# Interface replacements in a minibinder against hydroxymethylpyrimidine kinase

The starting design is a 63-residue minibinder modelled against hydroxymethylpyrimidine kinase from Pseudomonadota.

Starting design: EWLIIFINIINKKMREREKEIREEVEEFIKENSDLSDEELWEAVKFYLVIILGKLPKEDDDDN

Target, possibly a single domain of the enzyme: MKRINALTIAGTDPSGGAGIQADLKAFSALGAYGTSVITALVAQNTRGVQSVYHIEPAFVAAQLDSVLSDVRIDSAKIGMLANADIVRAVGERLRHYKLPYVVLDTVMLAKSGDPLLAPEAVGSIRRELMPLVSIITPNLPEAAALLACAPAQNEIANA

A model of the two together, with the target as the first chain:
Amino acid sequence: MKRINALTIAGTDPSGGAGIQADLKAFSALGAYGTSVITALVAQNTRGVQSVYHIEPAFVAAQLDSVLSDVRIDSAKIGMLANADIVRAVGERLRHYKLPYVVLDTVMLAKSGDPLLAPEAVGSIRRELMPLVSIITPNLPEAAALLACAPAQNEIANA
Amino acid sequence: EWLIIFINIINKKMREREKEIREEVEEFIKENSDLSDEELWEAVKFYLVIILGKLPKEDDDDN
């Protein structure tokens, strides 16, 4: 069986339960070689998000260049992107390196309910990123935000 | 069944493989039925990355 090289593009979680920390653990558990690009440093715990330090978009791009120019990435997962400038930087690199398979996890809120994604970034995700990805995995509130309207009610509130 | 609604395959080439992908996810869910719904949803996201990573990478064979 072929081992794959997987890339996660997301923020950190110092508690290890989410973010690139959890993604790398999950990739390893599933037998993949995990790589990461950090979009934000997040100070958080089980009670919520205390602060967020956004990585400069140019440095997010630099991380992507370092990984994608050296490691053959078979598929990627995109998580928390924080703002529209980071969304744009990620999209430009997906297009440039022609990543074949991308799963977009449209993370908008923390588990606590705190907003993680700037409202204007939702539009950037829809316009600039979604055409470049293979699969999106929104929950019901995230799907509604992407559509800018109420979710389809005949799907029993998302299931 | 409900996870299929959340798995939105928006790439046209991926839609040709939708049935295969859904079947893999359904089997993964069955094999991991001891997880909570939340844990399972998160695990499915990672499993999707693995499934996609095993797919062919060349686009010259789409003739």

The binder's N-terminal loop runs along target S134 to L140, with binder N8 and I10 forming backbone hydrogen bonds to target I136 and S134. Helix 2 supplies most of the remaining interface. Its K45 forms a salt bridge with target D105, its F46 and V49 lie against target F27 and K77, and its far end reaches target Y101 and I4.

All structures and effects described here come from computational prediction, and real binding may differ. Each mutant is built on and compared with the current lead, initially the starting design. Replacements always refer to binder positions.

## The N-terminal loop and the face of helix 2

I5P+F6W alters the loop, where I5 has no stable contact and F6 rests on target P138, N139 and L140. Predicted binding is unchanged, and the mutant is set aside. P5 makes no stable contact either, and W6 touches only target L140, suggesting that the wider phenylalanine contact contributes little.

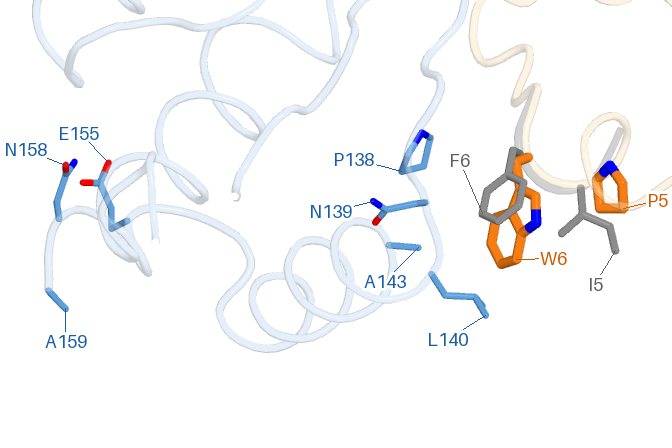
I5P+F6W near target P138, N139 and L140, with old side chains in gray, new ones in orange and target residues in blue. Each close-up shows one of several predicted models, with close polar atoms joined by dashes; the text goes by what most predictions agree on, which may be fewer bonds.

In F46Y+L55E, a hydroxyl is added to the ring lying against target D23, A26, F27 and K77, and an acid replaces a leucine on target Y101. The pair leaves predicted binding unchanged. Both positions keep their neighbours, and Y46 adds a hydrogen bond to target D23, which may only repay the cost of removing water from these polar groups.

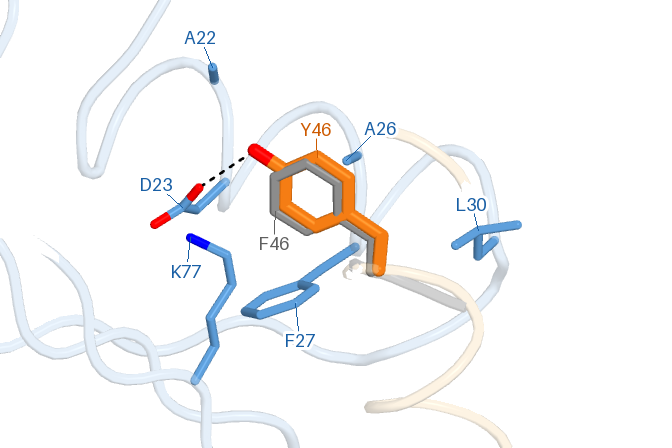
F46Y among target D23, A26, F27 and K77.

W41F+K45E+L48Y replaces a tryptophan on target T137, the lysine paired with target D105 and a leucine on target I135. Predicted binding is reduced, so the starting design remains the current lead. The mutant cannot be placed reliably on the target. Repulsion between E45 and target D105 is a plausible cause, but the other replacements may share responsibility.

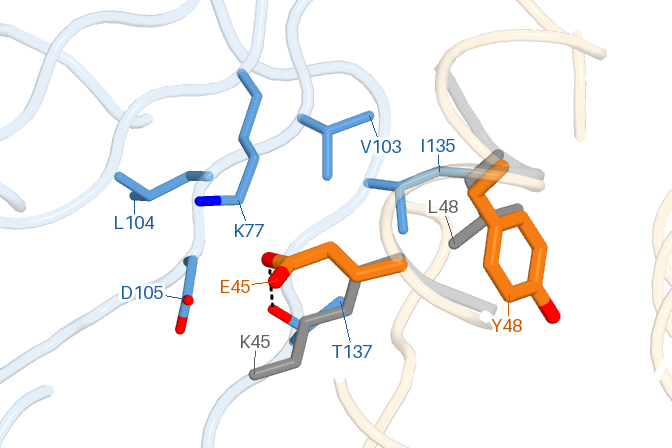
K45E+L48Y near target D105, I135 and T137.

L52I+L55F varies two leucines that touch target Y101, with L52 also reaching target I135. No appreciable change in binding is predicted. The new side chains keep the same partners, although binder I9 leaves target I135. This patch appears to accept several hydrophobic shapes.

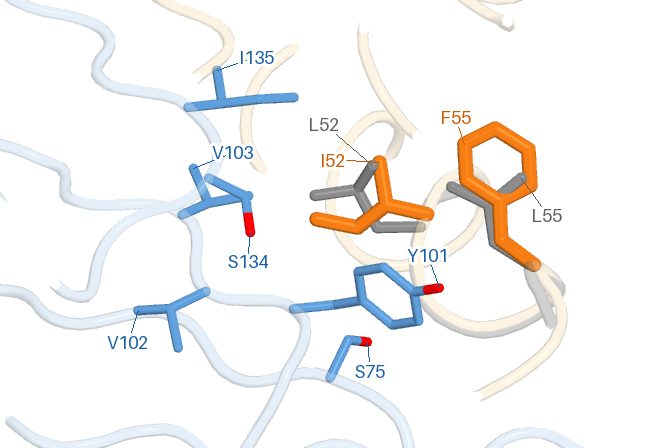
L52I+L55F beside target Y101 and I135.

N11S shortens a loop residue that lies against target S134. Predicted binding is improved, and the mutant becomes the current lead. S11 has no stable target contact in this model, so the contacts do not explain the gain. A smaller side chain may let the loop settle more easily.

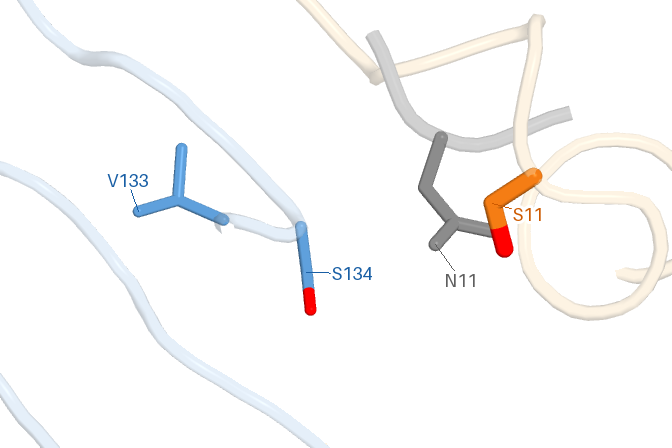
N11S next to target V133 and S134.

W41E+F46D exchanges two aromatic residues for acids, removing the tryptophan from target T137 and the phenylalanine from the site lined by target D23, A26, F27 and K77. The result is improved predicted binding, and both replacements are carried forward. E41 has no steady partner, while D46 forms a salt bridge with target K77 despite the nearby negative charge of target D23. Binder E42 also pairs with that lysine, binder Y47 meets target L30, and binder I10 meets target I136. A small polar residue may suit this partly charged site better than a ring, although this mutant cannot separate the two replacements.

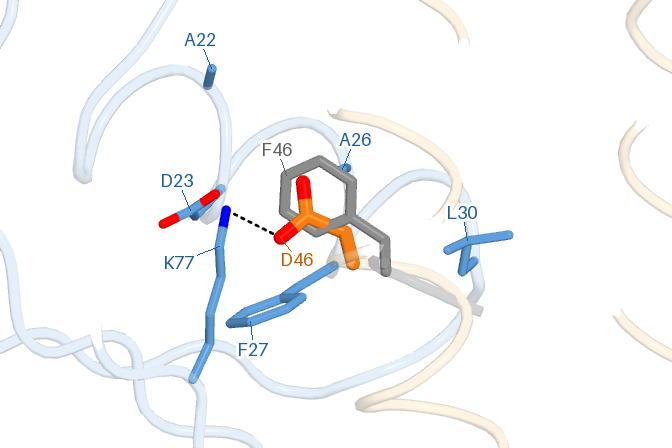
F46D among target D23, A26, F27 and K77.

## The loop and the C-terminal end of helix 2

F6R+P56L replaces the phenylalanine on target P138, N139 and L140 and a proline whose backbone hydrogen-bonds to target Y101. Predicted binding is unchanged, and the pair is not adopted. R6 retains only target L140, and L56 rests against target Y101. Contacts gained by binder I5 and I10 may offset those lost by binder L55 and K57.

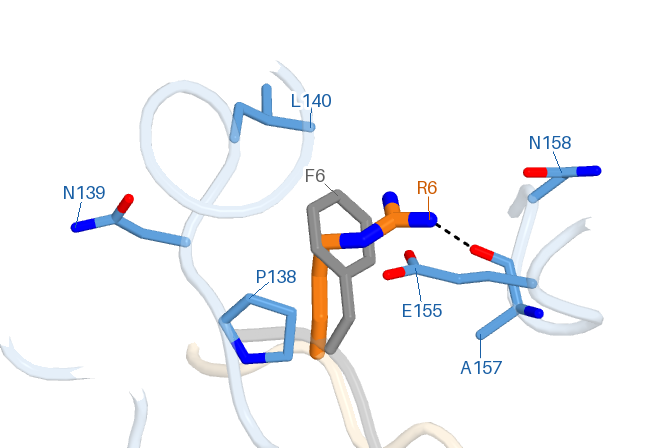
F6R near target P138, N139 and L140.

N8I+P56L+K57Q acts on both ends of the interface. Beforehand, N8 pairs with the backbone of target I136, P56 bonds to target Y101, and K57 forms a salt bridge with target D74 while lying near the positive target R72. Predicted binding is improved, making this the current lead. I8 keeps the backbone bond and extends to target P138 and I156. L56 covers target D74, P100 and Y101, while Q57 touches target I4 and hydrogen-bonds to the backbone of target K2 and R3. Binder K13 also gains a hydrogen bond to target Y101. Added nonpolar packing and relief of charge repulsion may both contribute.

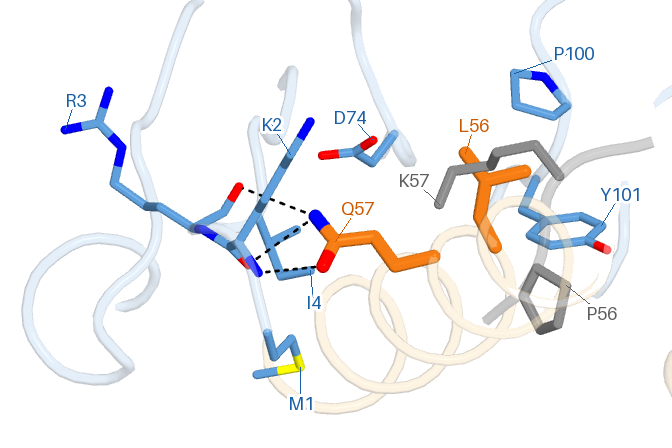
P56L+K57Q near target K2, R3, D74 and Y101, with the old binder overlaid on the new pose.

F6P+Q57Y removes the ring beside target P138 and places another where glutamine meets target K2, R3 and I4. Binding is predicted to stay about the same. Y57 keeps target K2 and I4 as neighbours and hydrogen-bonds to target R72 and D74, whereas P6 only grazes target T137. The backbone bond to target I136 passes from binder I8 to I9, suggesting that the loop can slide to accommodate proline.

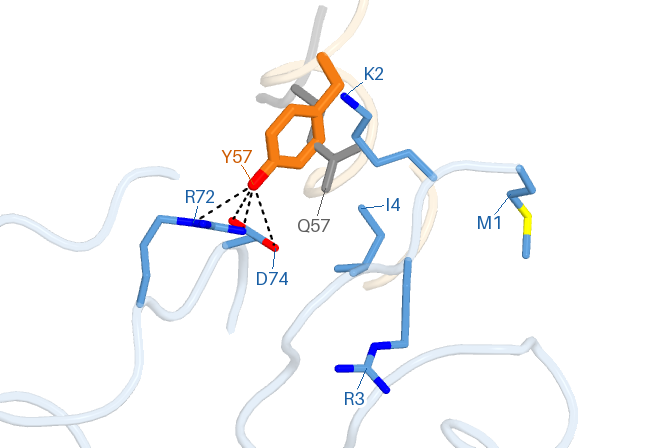
Q57Y among target K2, I4, R72 and D74.

K54V substitutes a short, branched side chain for the lysine on target M1 and I4. Predicted binding is unchanged. V54 still touches target I4, so neither the charge nor the reach of lysine seems necessary.

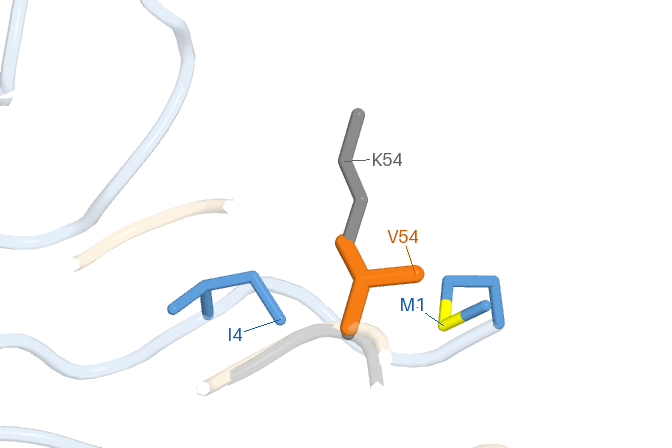
K54V beside target M1 and I4.

## The site around target K77 and its flanks

D46S+L56E removes the acid paired with target K77 and introduces one where leucine covers target D74, P100 and Y101. With predicted binding unchanged, the current lead stays. S46 touches only target F27, and E56 forms a salt bridge with target R72. Either the bridge from position 46 is dispensable or the new one compensates for it.

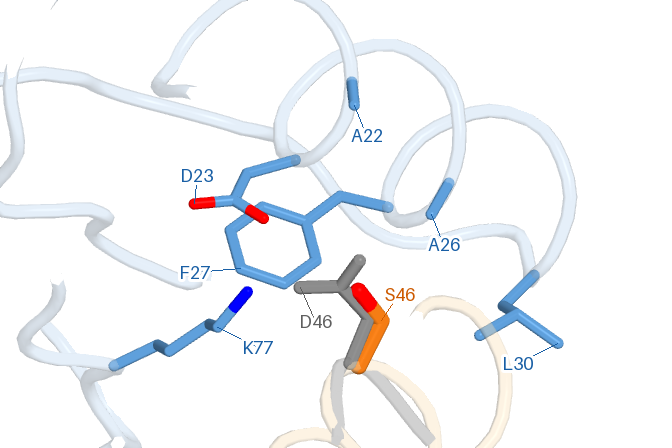
D46S near target D23, F27 and K77.

S11E+D46Y+D60Y replaces a serine that now shares a backbone bond with target S134, along with the aspartates paired with target K77 and R72. Together they reduce predicted binding. E11 keeps the backbone bond and Y46 hydrogen-bonds to target D23, but Y60 only brushes target R72. The aspartate salt bridges disappear, as does that between binder E38 and target K111, and these losses may account for the decline.

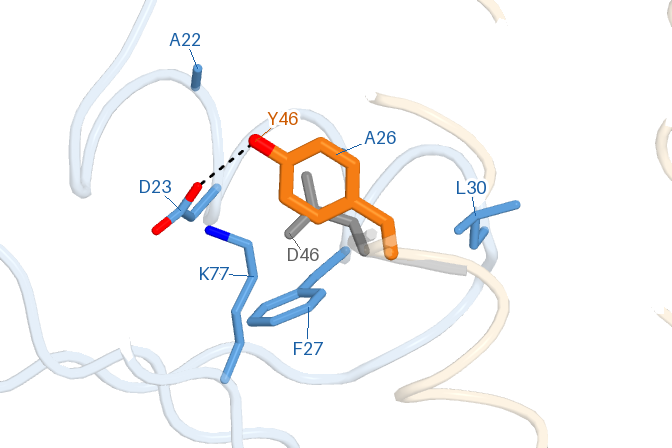
D46Y among target D23, A26, F27 and K77.

S11N+Y47L+K54R restores asparagine beside target S134 and changes the residues touching target L30 (Y47) and target M1 and I4 (K54). Predicted binding is unchanged. N11 keeps the backbone bond, L47 stays on target L30 and R54 on target I4, while binder K13 leaves target Y101. The earlier advantage of serine may depend on context or be masked by the accompanying replacements.

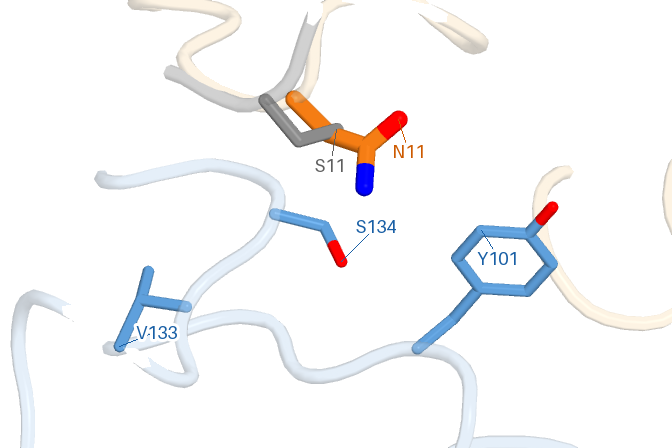
S11N near target Y101, V133 and S134.

D46Y alone puts a ring in place of the aspartate paired with target K77. Predicted binding is reduced, and D46 is retained. Y46 hydrogen-bonds to target D23 but cannot form the salt bridge, and the binder loop shifts along target P138. Since serine is tolerated here alongside L56E, aromatic bulk may matter as much as the lost charge.

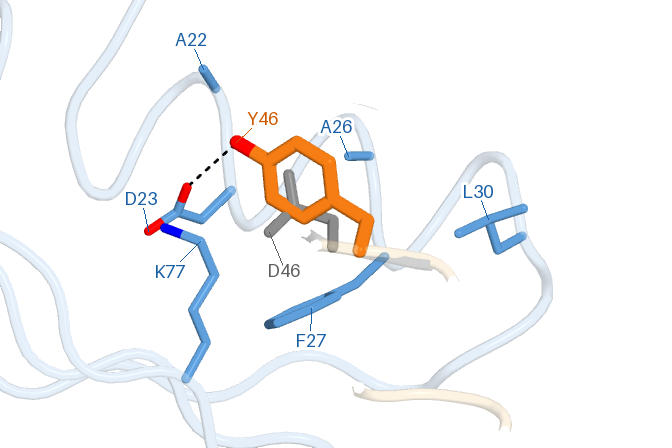
D46Y beside target D23, F27 and K77.

F6R+E42S changes the phenylalanine on target P138, N139 and L140 and a glutamate that pairs with target K77 but lies close to target D23 and D105. This mutant has improved predicted binding and becomes the current lead. R6 touches only target L140, and S42 has no stable contact. Relief of repulsion between acids is a likely reason, given that F6R+P56L shows no gain, but E42S is not tested alone.

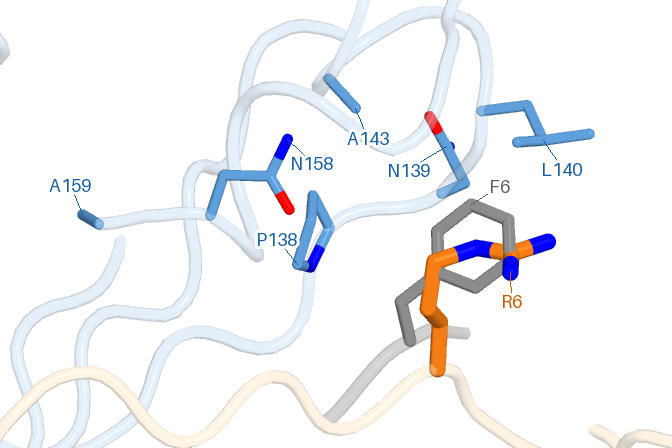
F6R beside target P138, N139 and L140.

## Target Y101 and the target N-terminus

K13R+K54M replaces one lysine hydrogen-bonded to target Y101 and another resting on target I4. Predicted binding holds steady, and neither replacement is kept. R13 preserves the hydrogen bond, and M54 touches target M1 as well as I4. Both long side chains appear to do much the same work as lysine.

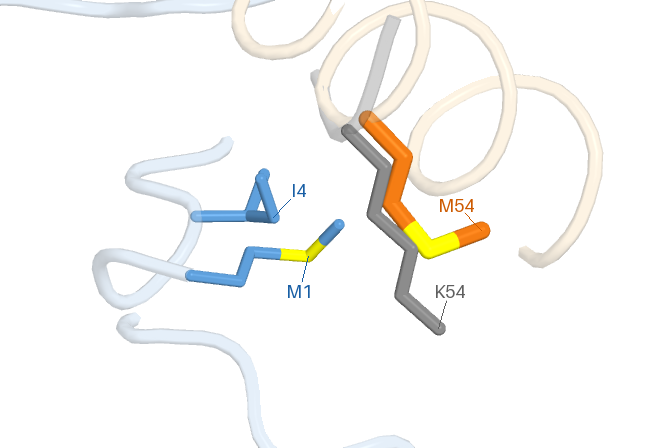
K54M next to target M1 and I4.

Q57E converts the amide lying against target K2 and I4 into an acid of similar size. Predicted binding is reduced, so glutamine stays. E57 loses target I4 and touches target K2 without forming a salt bridge. The lost packing, and perhaps a negative charge in the vicinity of target D74, could explain the decline.

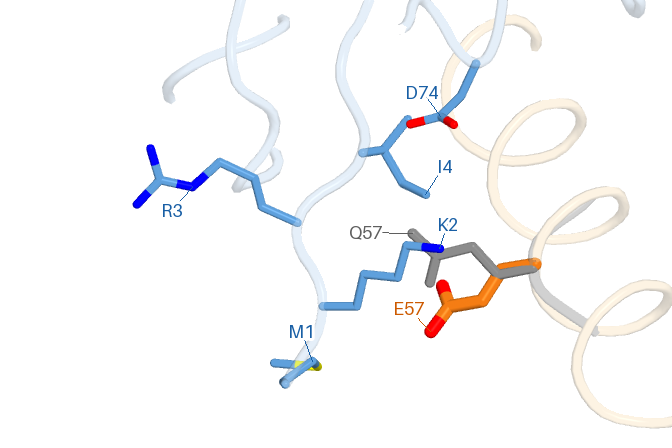
Q57E near target K2, I4 and D74.

## The interface as a whole

The best design carries F6R+N8I+N11S+W41E+E42S+F46D+P56L+K57Q. Its predicted binding is greatly improved over the start, and its interface is modelled with confidence.

Final design: EWLIIRIIIISKKMREREKEIREEVEEFIKENSDLSDEELESAVKDYLVIILGKLLQEDDDDN

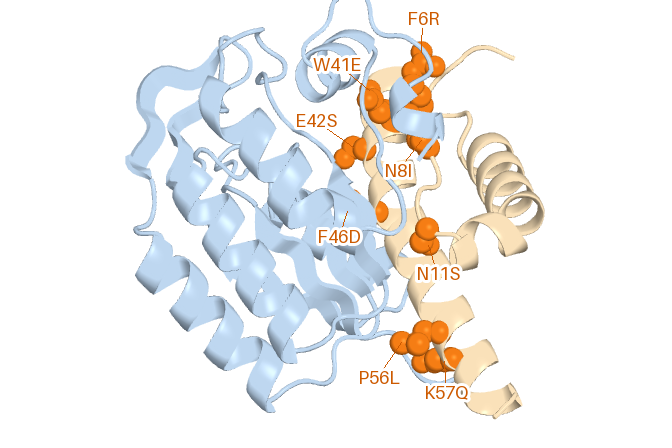
The final complex, with the target in pale blue, the binder in pale orange and side chains that differ from the start as orange spheres.

The predictions favor an extended binder loop that pairs its backbone with target S134 and I136, with isoleucines at positions 8 to 10 for packing and perhaps a small residue at 11. On helix 2, hydrophobic L48, V49, I50 and L52 cover target F27, L30, Y101, V103 and I135, although V49 and I50 are never varied. Binder K13, M14 and L56 also gather around target Y101. Binder positions 6 and 54 accept diverse side chains.

Near the charged group of target D23, K77 and D105, the favored binder has lysine at 45, a small polar residue such as aspartate at 46 and, probably, a neutral residue at 42. Uncharged glutamine suits position 57, beside target K2 and I4. The predictions argue against tyrosine in place of D46, glutamate at 57 and, less certainly, charge reversal at 45 or loss of the acid at 60.